Biochemist: The target is a phosphotyrosine protein phosphatase I domain-containing protein from Actinomycetes, with this sequence: MHVLFVCTGNVCRSPTAERLAVAYAEELGITDLTAESAGTRAAVGRPMEPTAAQVLEGLGGDPSDFTARMLTADLAADADLVLTMTERQREKVLALAPEQLKKTFTLREAARLAEAADAKSVADLAAARPRHKADDTPEDVPDPMGQDEDTFLTIGSEIADLLGVVARSVRL

The starting minibinder is: QRRRTRRRRRRIRRRLERLLKRLGPFIRFLFRRAFRRLLRELADDASLRRLERVVDHYERRFEREAA

Folding the sequences together gives this model.
Amino acid sequence: MHVLFVCTGNVCRSPTAERLAVAYAEELGITDLTAESAGTRAAVGRPMEPTAAQVLEGLGGDPSDFTARMLTADLAADADLVLTMTERQREKVLALAPEQLKKTFTLREAARLAEAADAKSVADLAAARPRHKADDTPEDVPDPMGQDEDTFLTIGSEIADLLGVVARSVRL
Amino acid sequence: QRRRTRRRRRRIRRRLERLLKRLGPFIRFLFRRAFRRLLRELADDASLRRLERVVDHYERRFEREAA
Repeated sequence: MHVLFVCTGNVCRSPTAERLAVAYAEELGITDLTAESAGTRAAVGRPMEPTAAQVLEGLGGDPSDFTARMLTADLAADADLVLTMTERQREKVLALAPEQLKKTFTLREAARLAEAADAKSVADLAAARPRHKADDTPEDVPDPMGQDEDTFLTIGSEIADLLGVVARSVRL
Repeated sequence: QRRRTRRRRRRIRRRLERLLKRLGPFIRFLFRRAFRRLLRELADDASLRRLERVVDHYERRFEREAA
């Protein structure tokens, strides 16, 4: 499975998710799990934000050799699963690549659907969406940029927790 | 300096062992990976501090949940 993570700048949230997925695959010897990330308005060419990188290292991920890049329709098309940090980012993916509807979710939505429907595949997630609609619960992972280290720890840990929920049911 | 780092490493190992019993598989594998990498970089205070901050965060979370 190839997973594309999406946020705005591609320097905090989506690189964290990418590198946690890579670390998980490496630790378990999962050779068919790959991950990339992109931004809807990326800081193209920049490394991970330094505080986000430190949190990622503490979680067992590796921020080295990361460079931010712009989301493209081809990146979305080449992925088996597209996971955005916010609903607005999901809307931007679908505006760019509307045919990717059935494989494009927010990370929080994917975790909710995986649990609620005991989803085993991306197709299961897509089939579950109309039966398990969110109430008023926010479906966004907030942007930690401009905030203190405790905020970066909270957001990085939330991303790790949500990935753990998805991975428990869906084979990544 | 090395003695202080070894003492901190023993403390974080004990804290991790307690946390691993409460963590789901995904986070457990990540923490084991983080600690293994720390062992290979014995003199690196920055790497130890990064792991300690994440461990502190999860310990505080479990304390709030127990209250």

Structural biologist: Every structure here is predicted, and each effect on binding is a computational judgment of the modelled interface, not a measurement.

Biochemist: What does R33Y+A34I, in the binder's second helix, do?

Structural biologist: It is far inferior to the start by the score, and the model cannot place it reliably. Originally, binder R33 rests against target A23, forms a salt bridge with E26 and hydrogen-bonds to the G60 backbone, while binder A34 only grazes target residues 57 to 60. Lost charge or added bulk could be responsible. The start remains the working design.

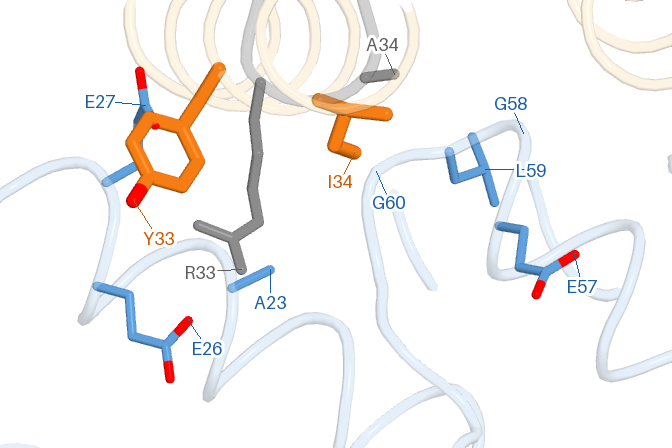
R33Y+A34I is overlaid on the earlier pose near target E26 and G60, with old side chains gray, new ones orange and target residues blue. Throughout, dashed lines are the polar contacts of just the one model drawn; only those that persist from model to model count as bonds in the text.

Biochemist: What about R50N, in the third helix?

Structural biologist: That is more likely to bind, by the model, and becomes the working design. The arginine lies against target Q54 and forms a salt bridge with E57. Asparagine keeps the Q54 contact and hydrogen-bonds to E57 instead. A short polar group apparently suffices, perhaps because it has less flexibility to give up on binding.

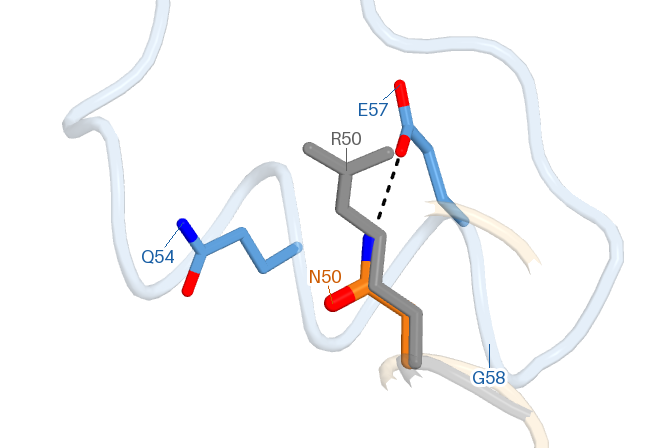
R50N is shown with target Q54, E57 and G58.

Biochemist: And F26N+R33Y, both in the second helix?

Structural biologist: By the score it is far inferior. Binder F26 covers a largely hydrophobic target patch of Y24, A160, L163, G164 and A167, whereas asparagine reaches only G164 and V165. Y33 hydrogen-bonds to target E26 but lacks the salt bridge and the G60 backbone bond. Binder L30 also shifts from target L20 and A23 to Y24. The blame cannot be divided between the swaps.

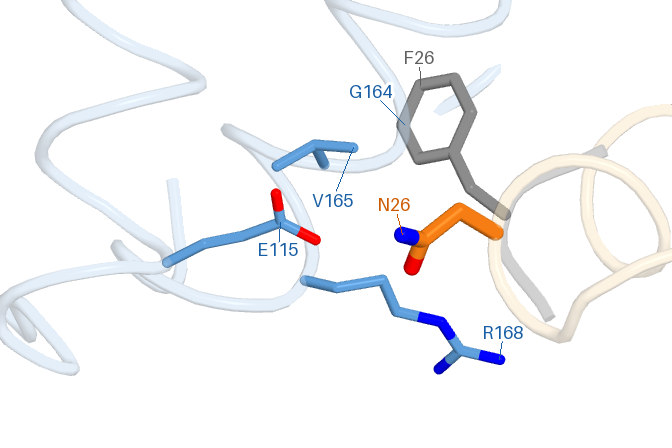
F26N is shown near target G164, V165 and R168, with the old binder overlaid on the new pose.

Biochemist: How does R33M fare alone?

Structural biologist: It is less likely to bind, by the model. Methionine lies against target A23 and E27 but can neither pair with E26 nor donate a hydrogen bond to the G60 backbone. This acidic spot seems to want arginine's charged tip as well as its length.

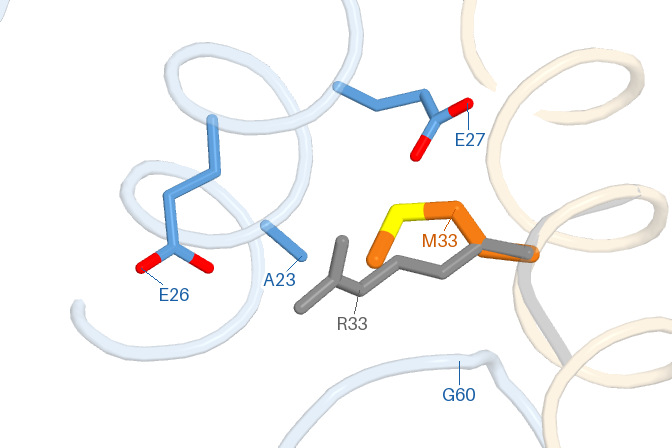
R33M is shown with target A23, E26, E27 and G60.

Biochemist: What happens with I27N, near the start of the second helix?

Structural biologist: The design is inferior by the score. Isoleucine makes a nonpolar contact with target A160, which asparagine trades for a hydrogen bond to D161. Binder H57 gains another with target S157. Such bonds compete with water, so they may not repay the lost hydrophobic contact.

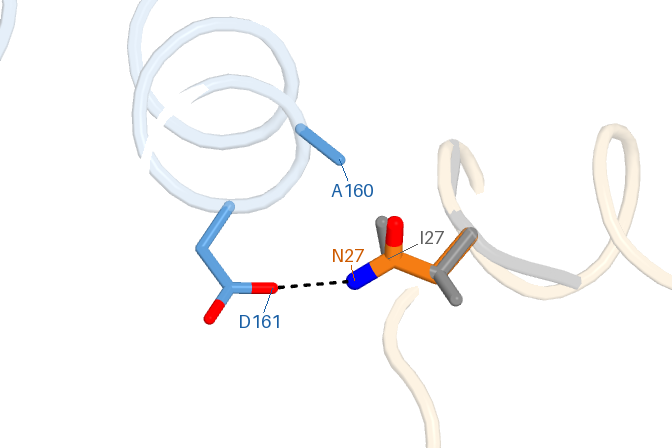
I27N is shown with target A160 and D161.

Biochemist: And F31L, a turn further along?

Structural biologist: This one is superior by the score, so the working design now carries R50N+F31L. Phenylalanine only brushes target G58 and L59, while leucine settles against L59, suggesting that the smaller side chain fits better. Binder R33 adds a salt bridge to target E27. The third helix adjusts too: H57 moves from target T154 to S157, while R53 loses target L153 and Y58 loses S157.

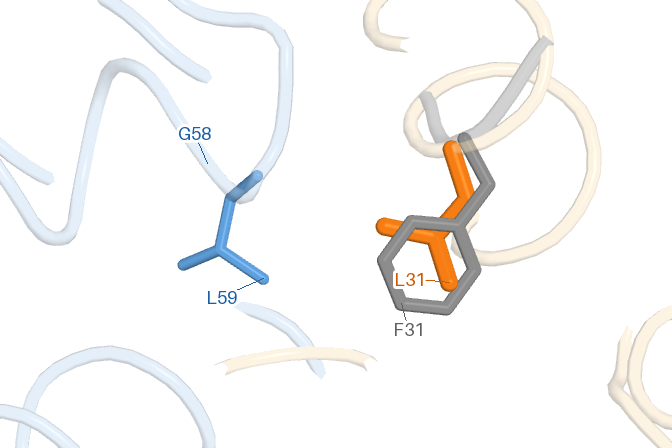
F31L is shown with target G58 and L59.

Biochemist: What does the neighboring L30M do?

Structural biologist: It is about equally likely to bind, by the model, so the working design keeps leucine. L30 touches target L20 and A23. Methionine gives up L20, retains A23 and reaches Y24, L59 and G60, while binder F26 loses target A167. The gains and losses may cancel.

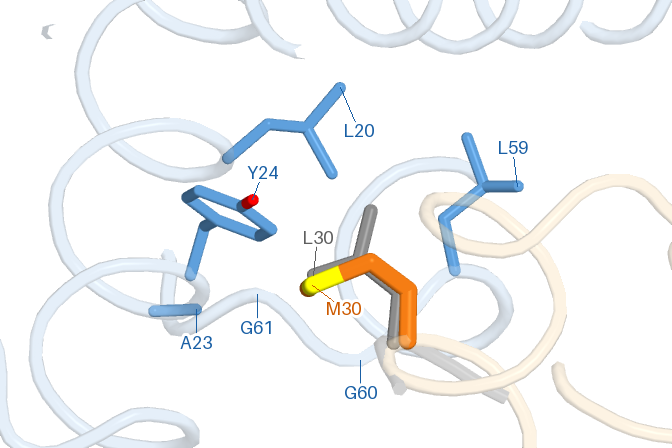
L30M is shown with target L20, A23, Y24, L59 and G60.

Biochemist: How about G24E+I27V?

Structural biologist: It is level by the score and is not kept. Binder G24, in the loop before the second helix, has no lasting target contact. Glutamate there touches target G164 and forms a salt bridge with R168. Valine preserves the nonpolar contact with target A160. Binder Y58 regains target S157, and F26 loses A167. Even a new salt bridge brings this pair no net benefit.

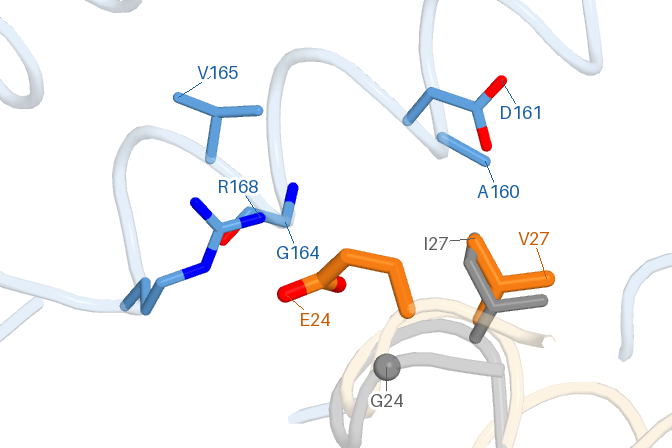
G24E+I27V is shown with target A160, G164 and R168.

Biochemist: And A34Y+R61E, across the second and third helices?

Structural biologist: That is much less likely to bind, by the model. Tyrosine makes more contact than alanine, lying against target E57, G58 and G60 and hydrogen-bonding to the E57 backbone. But binder R61's salt bridge to target D161 disappears, and the like-charged glutamate finds no steady partner. Binder R36 also loses its bridge to target E27, and L30 loses L20. Charge reversal and crowding are both plausible causes.

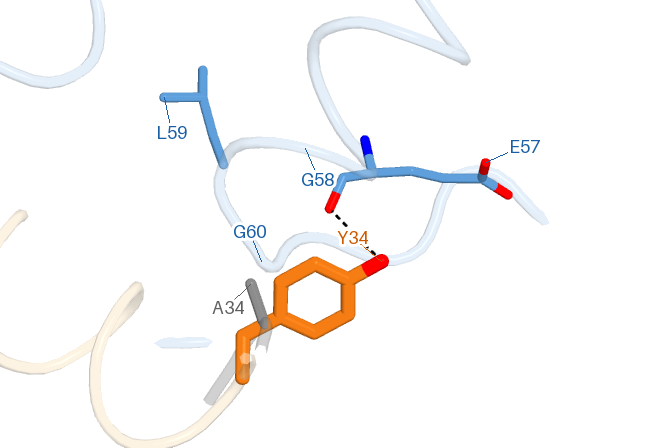
A34Y is shown with target E57, G58, L59 and G60.

Biochemist: What about L30F?

Structural biologist: By the score it is far inferior. Phenylalanine keeps leucine's contacts with target L20 and A23 and adds Y24, and other contacts appear elsewhere, so the contacts don't explain this. Since methionine is tolerated, a rigid ring may simply fit poorly where a flexible chain can adapt.

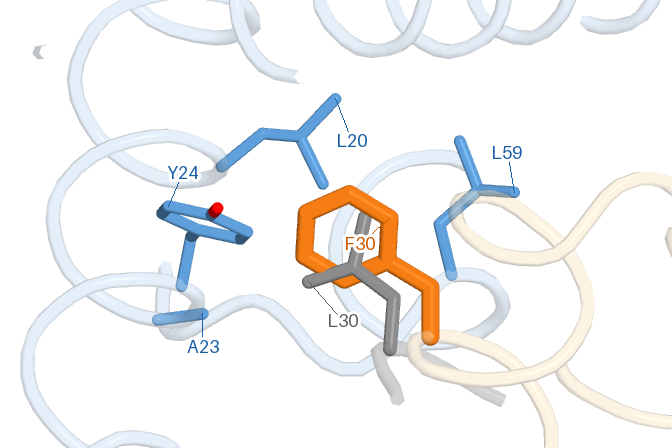
L30F is shown with target L20, A23, Y24 and L59.

Biochemist: What does Y58F do in the third helix?

Structural biologist: It ties with the working design by the score and is not adopted. Tyrosine touches target D161 and hydrogen-bonds to it. Phenylalanine, lacking the hydroxyl, leans on target L59 and S157 instead. That hydrogen bond looks dispensable when the ring finds other contacts.

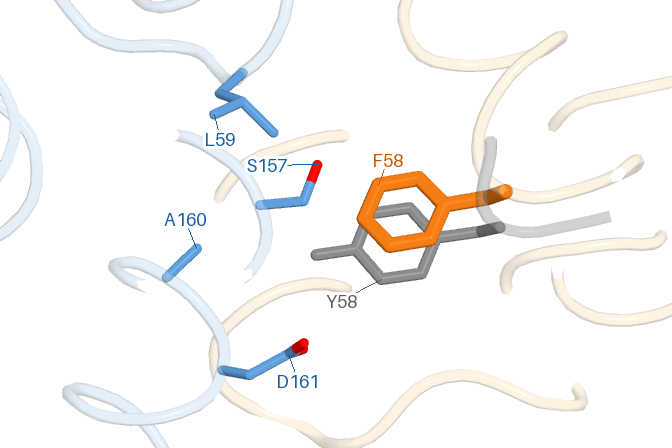
Y58F is shown with target L59, S157 and D161.

Biochemist: And R33L?

Structural biologist: By the model, it is less likely to bind. Leucine merely touches target E27, giving up both salt bridges, the A23 contact and the G60 backbone bond. Binder R37 takes over bonding to G60, apparently without making up the loss. As with methionine, a nonpolar chain seems a poor partner for two glutamates.

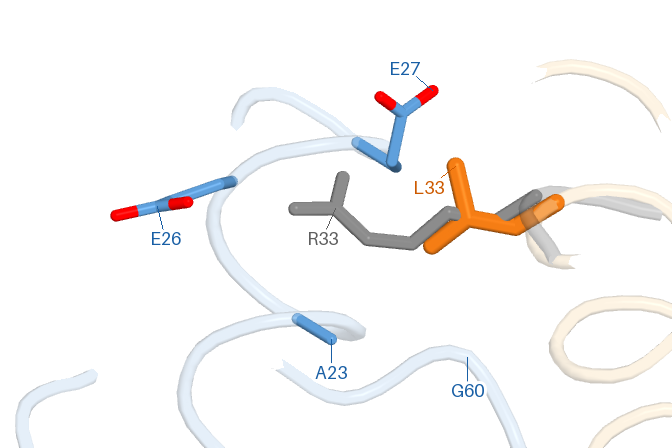
R33L is shown with target A23, E26, E27 and G60.

Biochemist: How does Y58N compare?

Structural biologist: It comes out far inferior by the score. Asparagine can form hydrogen bonds, but here it loses target D161 and only skims S157. Given the phenylalanine result, the missing ring is the likelier problem.

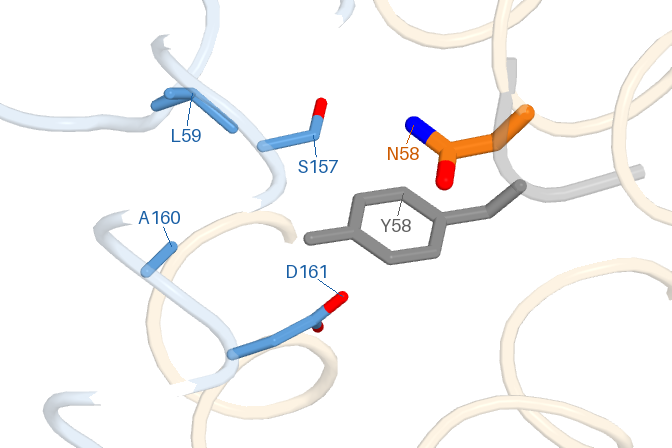
Y58N is shown with target S157 and D161.

Biochemist: And Y58T?

Structural biologist: It is inferior by the score, though less severely. Threonine has a hydroxyl but holds no consistent contact with the target, and a new hydrogen bond from binder H57 to target T154 does not rescue it. Both small replacements point to a need for aromatic bulk, although the contacts don't explain why asparagine fares worse.

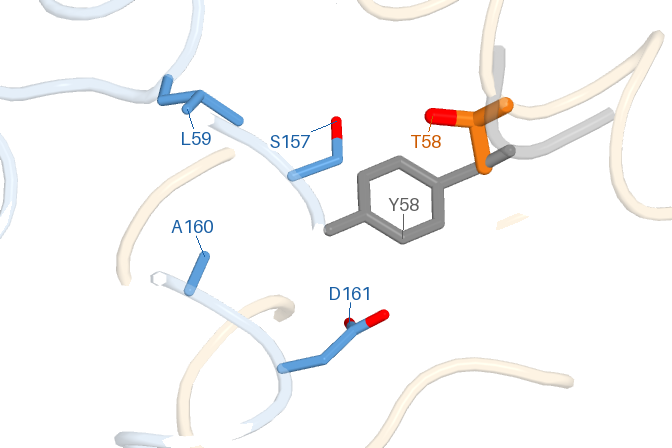
Y58T is shown with target L59, S157 and D161.

Biochemist: What happens with F26Y?

Structural biologist: It is much less likely to bind, by the model. The ring still meets target Y24, A160, L163 and G164, and tyrosine adds a hydrogen bond to the L20 backbone. The A167 contact goes, as does binder L30's contact with target A23. Those changes seem small for such a drop. Perhaps the hydroxyl is costly to bury or nudges the helix out of place.

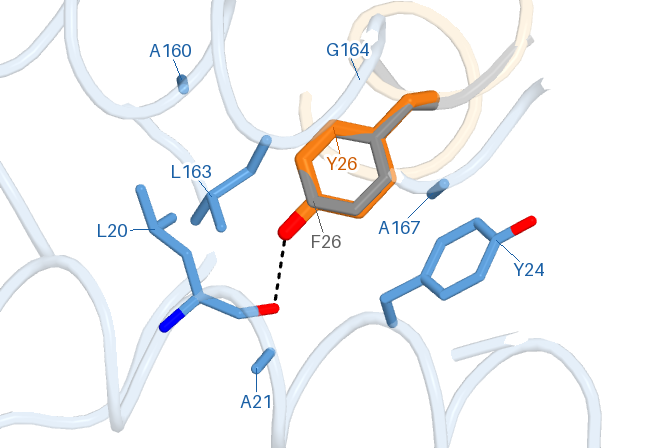
F26Y is shown with target L20, Y24, A160, L163, G164 and A167.

Biochemist: What about G24E+L30M?

Structural biologist: The pair is superior by the score, and both swaps join the working design. Binder E24 touches target G164, which glycine does not, this time without the R168 salt bridge. M30 again exchanges target L20 for Y24, L59 and G60 while keeping A23, and binder F26 loses A167. L30M alone is neutral, as is G24E alongside I27V, so the gain may depend on the combination.

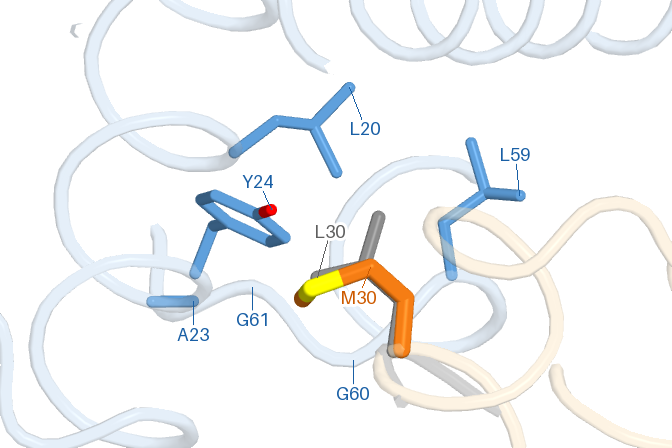
L30M is shown with target A23, Y24, L59 and G60.

Biochemist: And V54A, in the third helix?

Structural biologist: By the score it is far inferior, and no dependable binding arrangement emerges. Valine sits against target G58 and L59. Glycine's lack of a side chain lets a neighbor approach closely, and alanine is probably too small to fill that space.

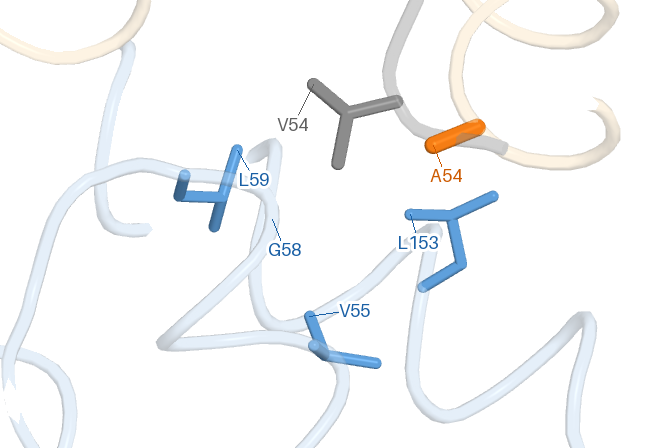
V54A is shown with target V55, G58, L59 and L153.

Biochemist: How does F26R+N50S fare?

Structural biologist: It is far less likely to bind, by the model, which cannot settle on a placement. The swaps put a charge where binder F26 meets the hydrophobic patch around target Y24 and L163, and shorten the side chain that touches target Q54 and bonds to E57. The first fits the other setbacks at position 26, but neither swap is isolated.

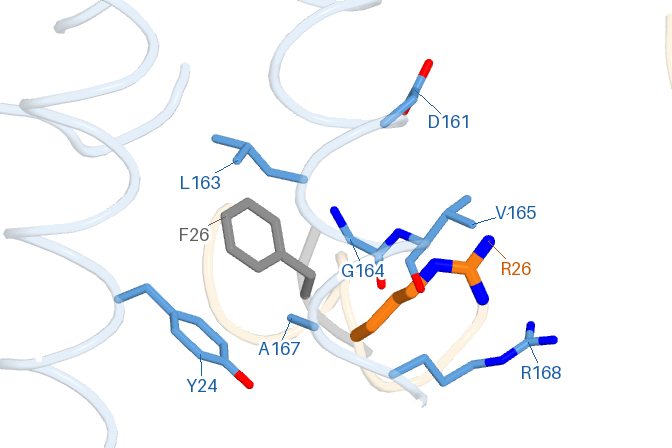
F26R is overlaid on the earlier pose near target Y24, L163 and G164.

Biochemist: Which design is best overall?

Structural biologist: The one carrying G24E+L30M+F31L+R50N. It is far superior to the start by the score, and its interface is confidently predicted. Its sequence is: QRRRTRRRRRRIRRRLERLLKRLEPFIRFMLRRAFRRLLRELADDASLRNLERVVDHYERRFEREAA

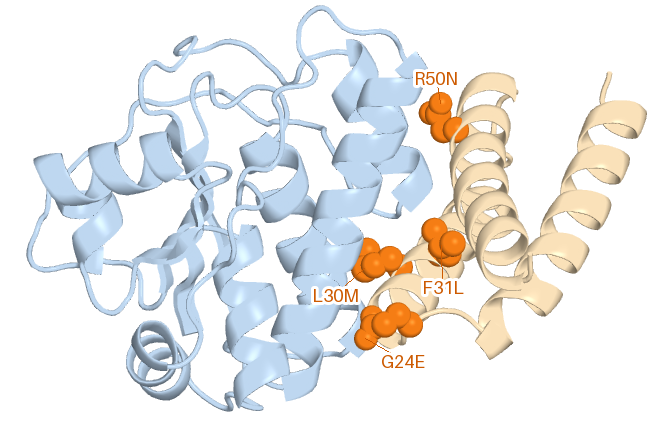
The final complex shows the target in pale blue, the binder in pale orange and the changed side chains as orange spheres.

Biochemist: What does this target want from a binder?

Structural biologist: The predictions favor a closely fitted nonpolar center. That means binder F26 on the target patch around Y24 and L163, a hydrophobic residue at binder 27 against target A160, and binder L31 and V54 against target L59. Binder position 30 suits a flexible nonpolar chain, with methionine favored together with E24, and position 58 suits an aromatic ring.

Around that center, they favor binder R33 at target E26, E27 and the G60 backbone, and a compact N50 at target E57. Binder R36, R53 and R61 pair with target E27, E149 and D161, though none is tested alone.

They disfavor polar groups at binder positions 26 and 27, a ring at 30, nonpolar replacements at 33 and small side chains at 54 or 58. Both designs that enlarge A34 fare badly, though each carries another swap. An added hydrogen bond or salt bridge does not by itself ensure better predicted binding.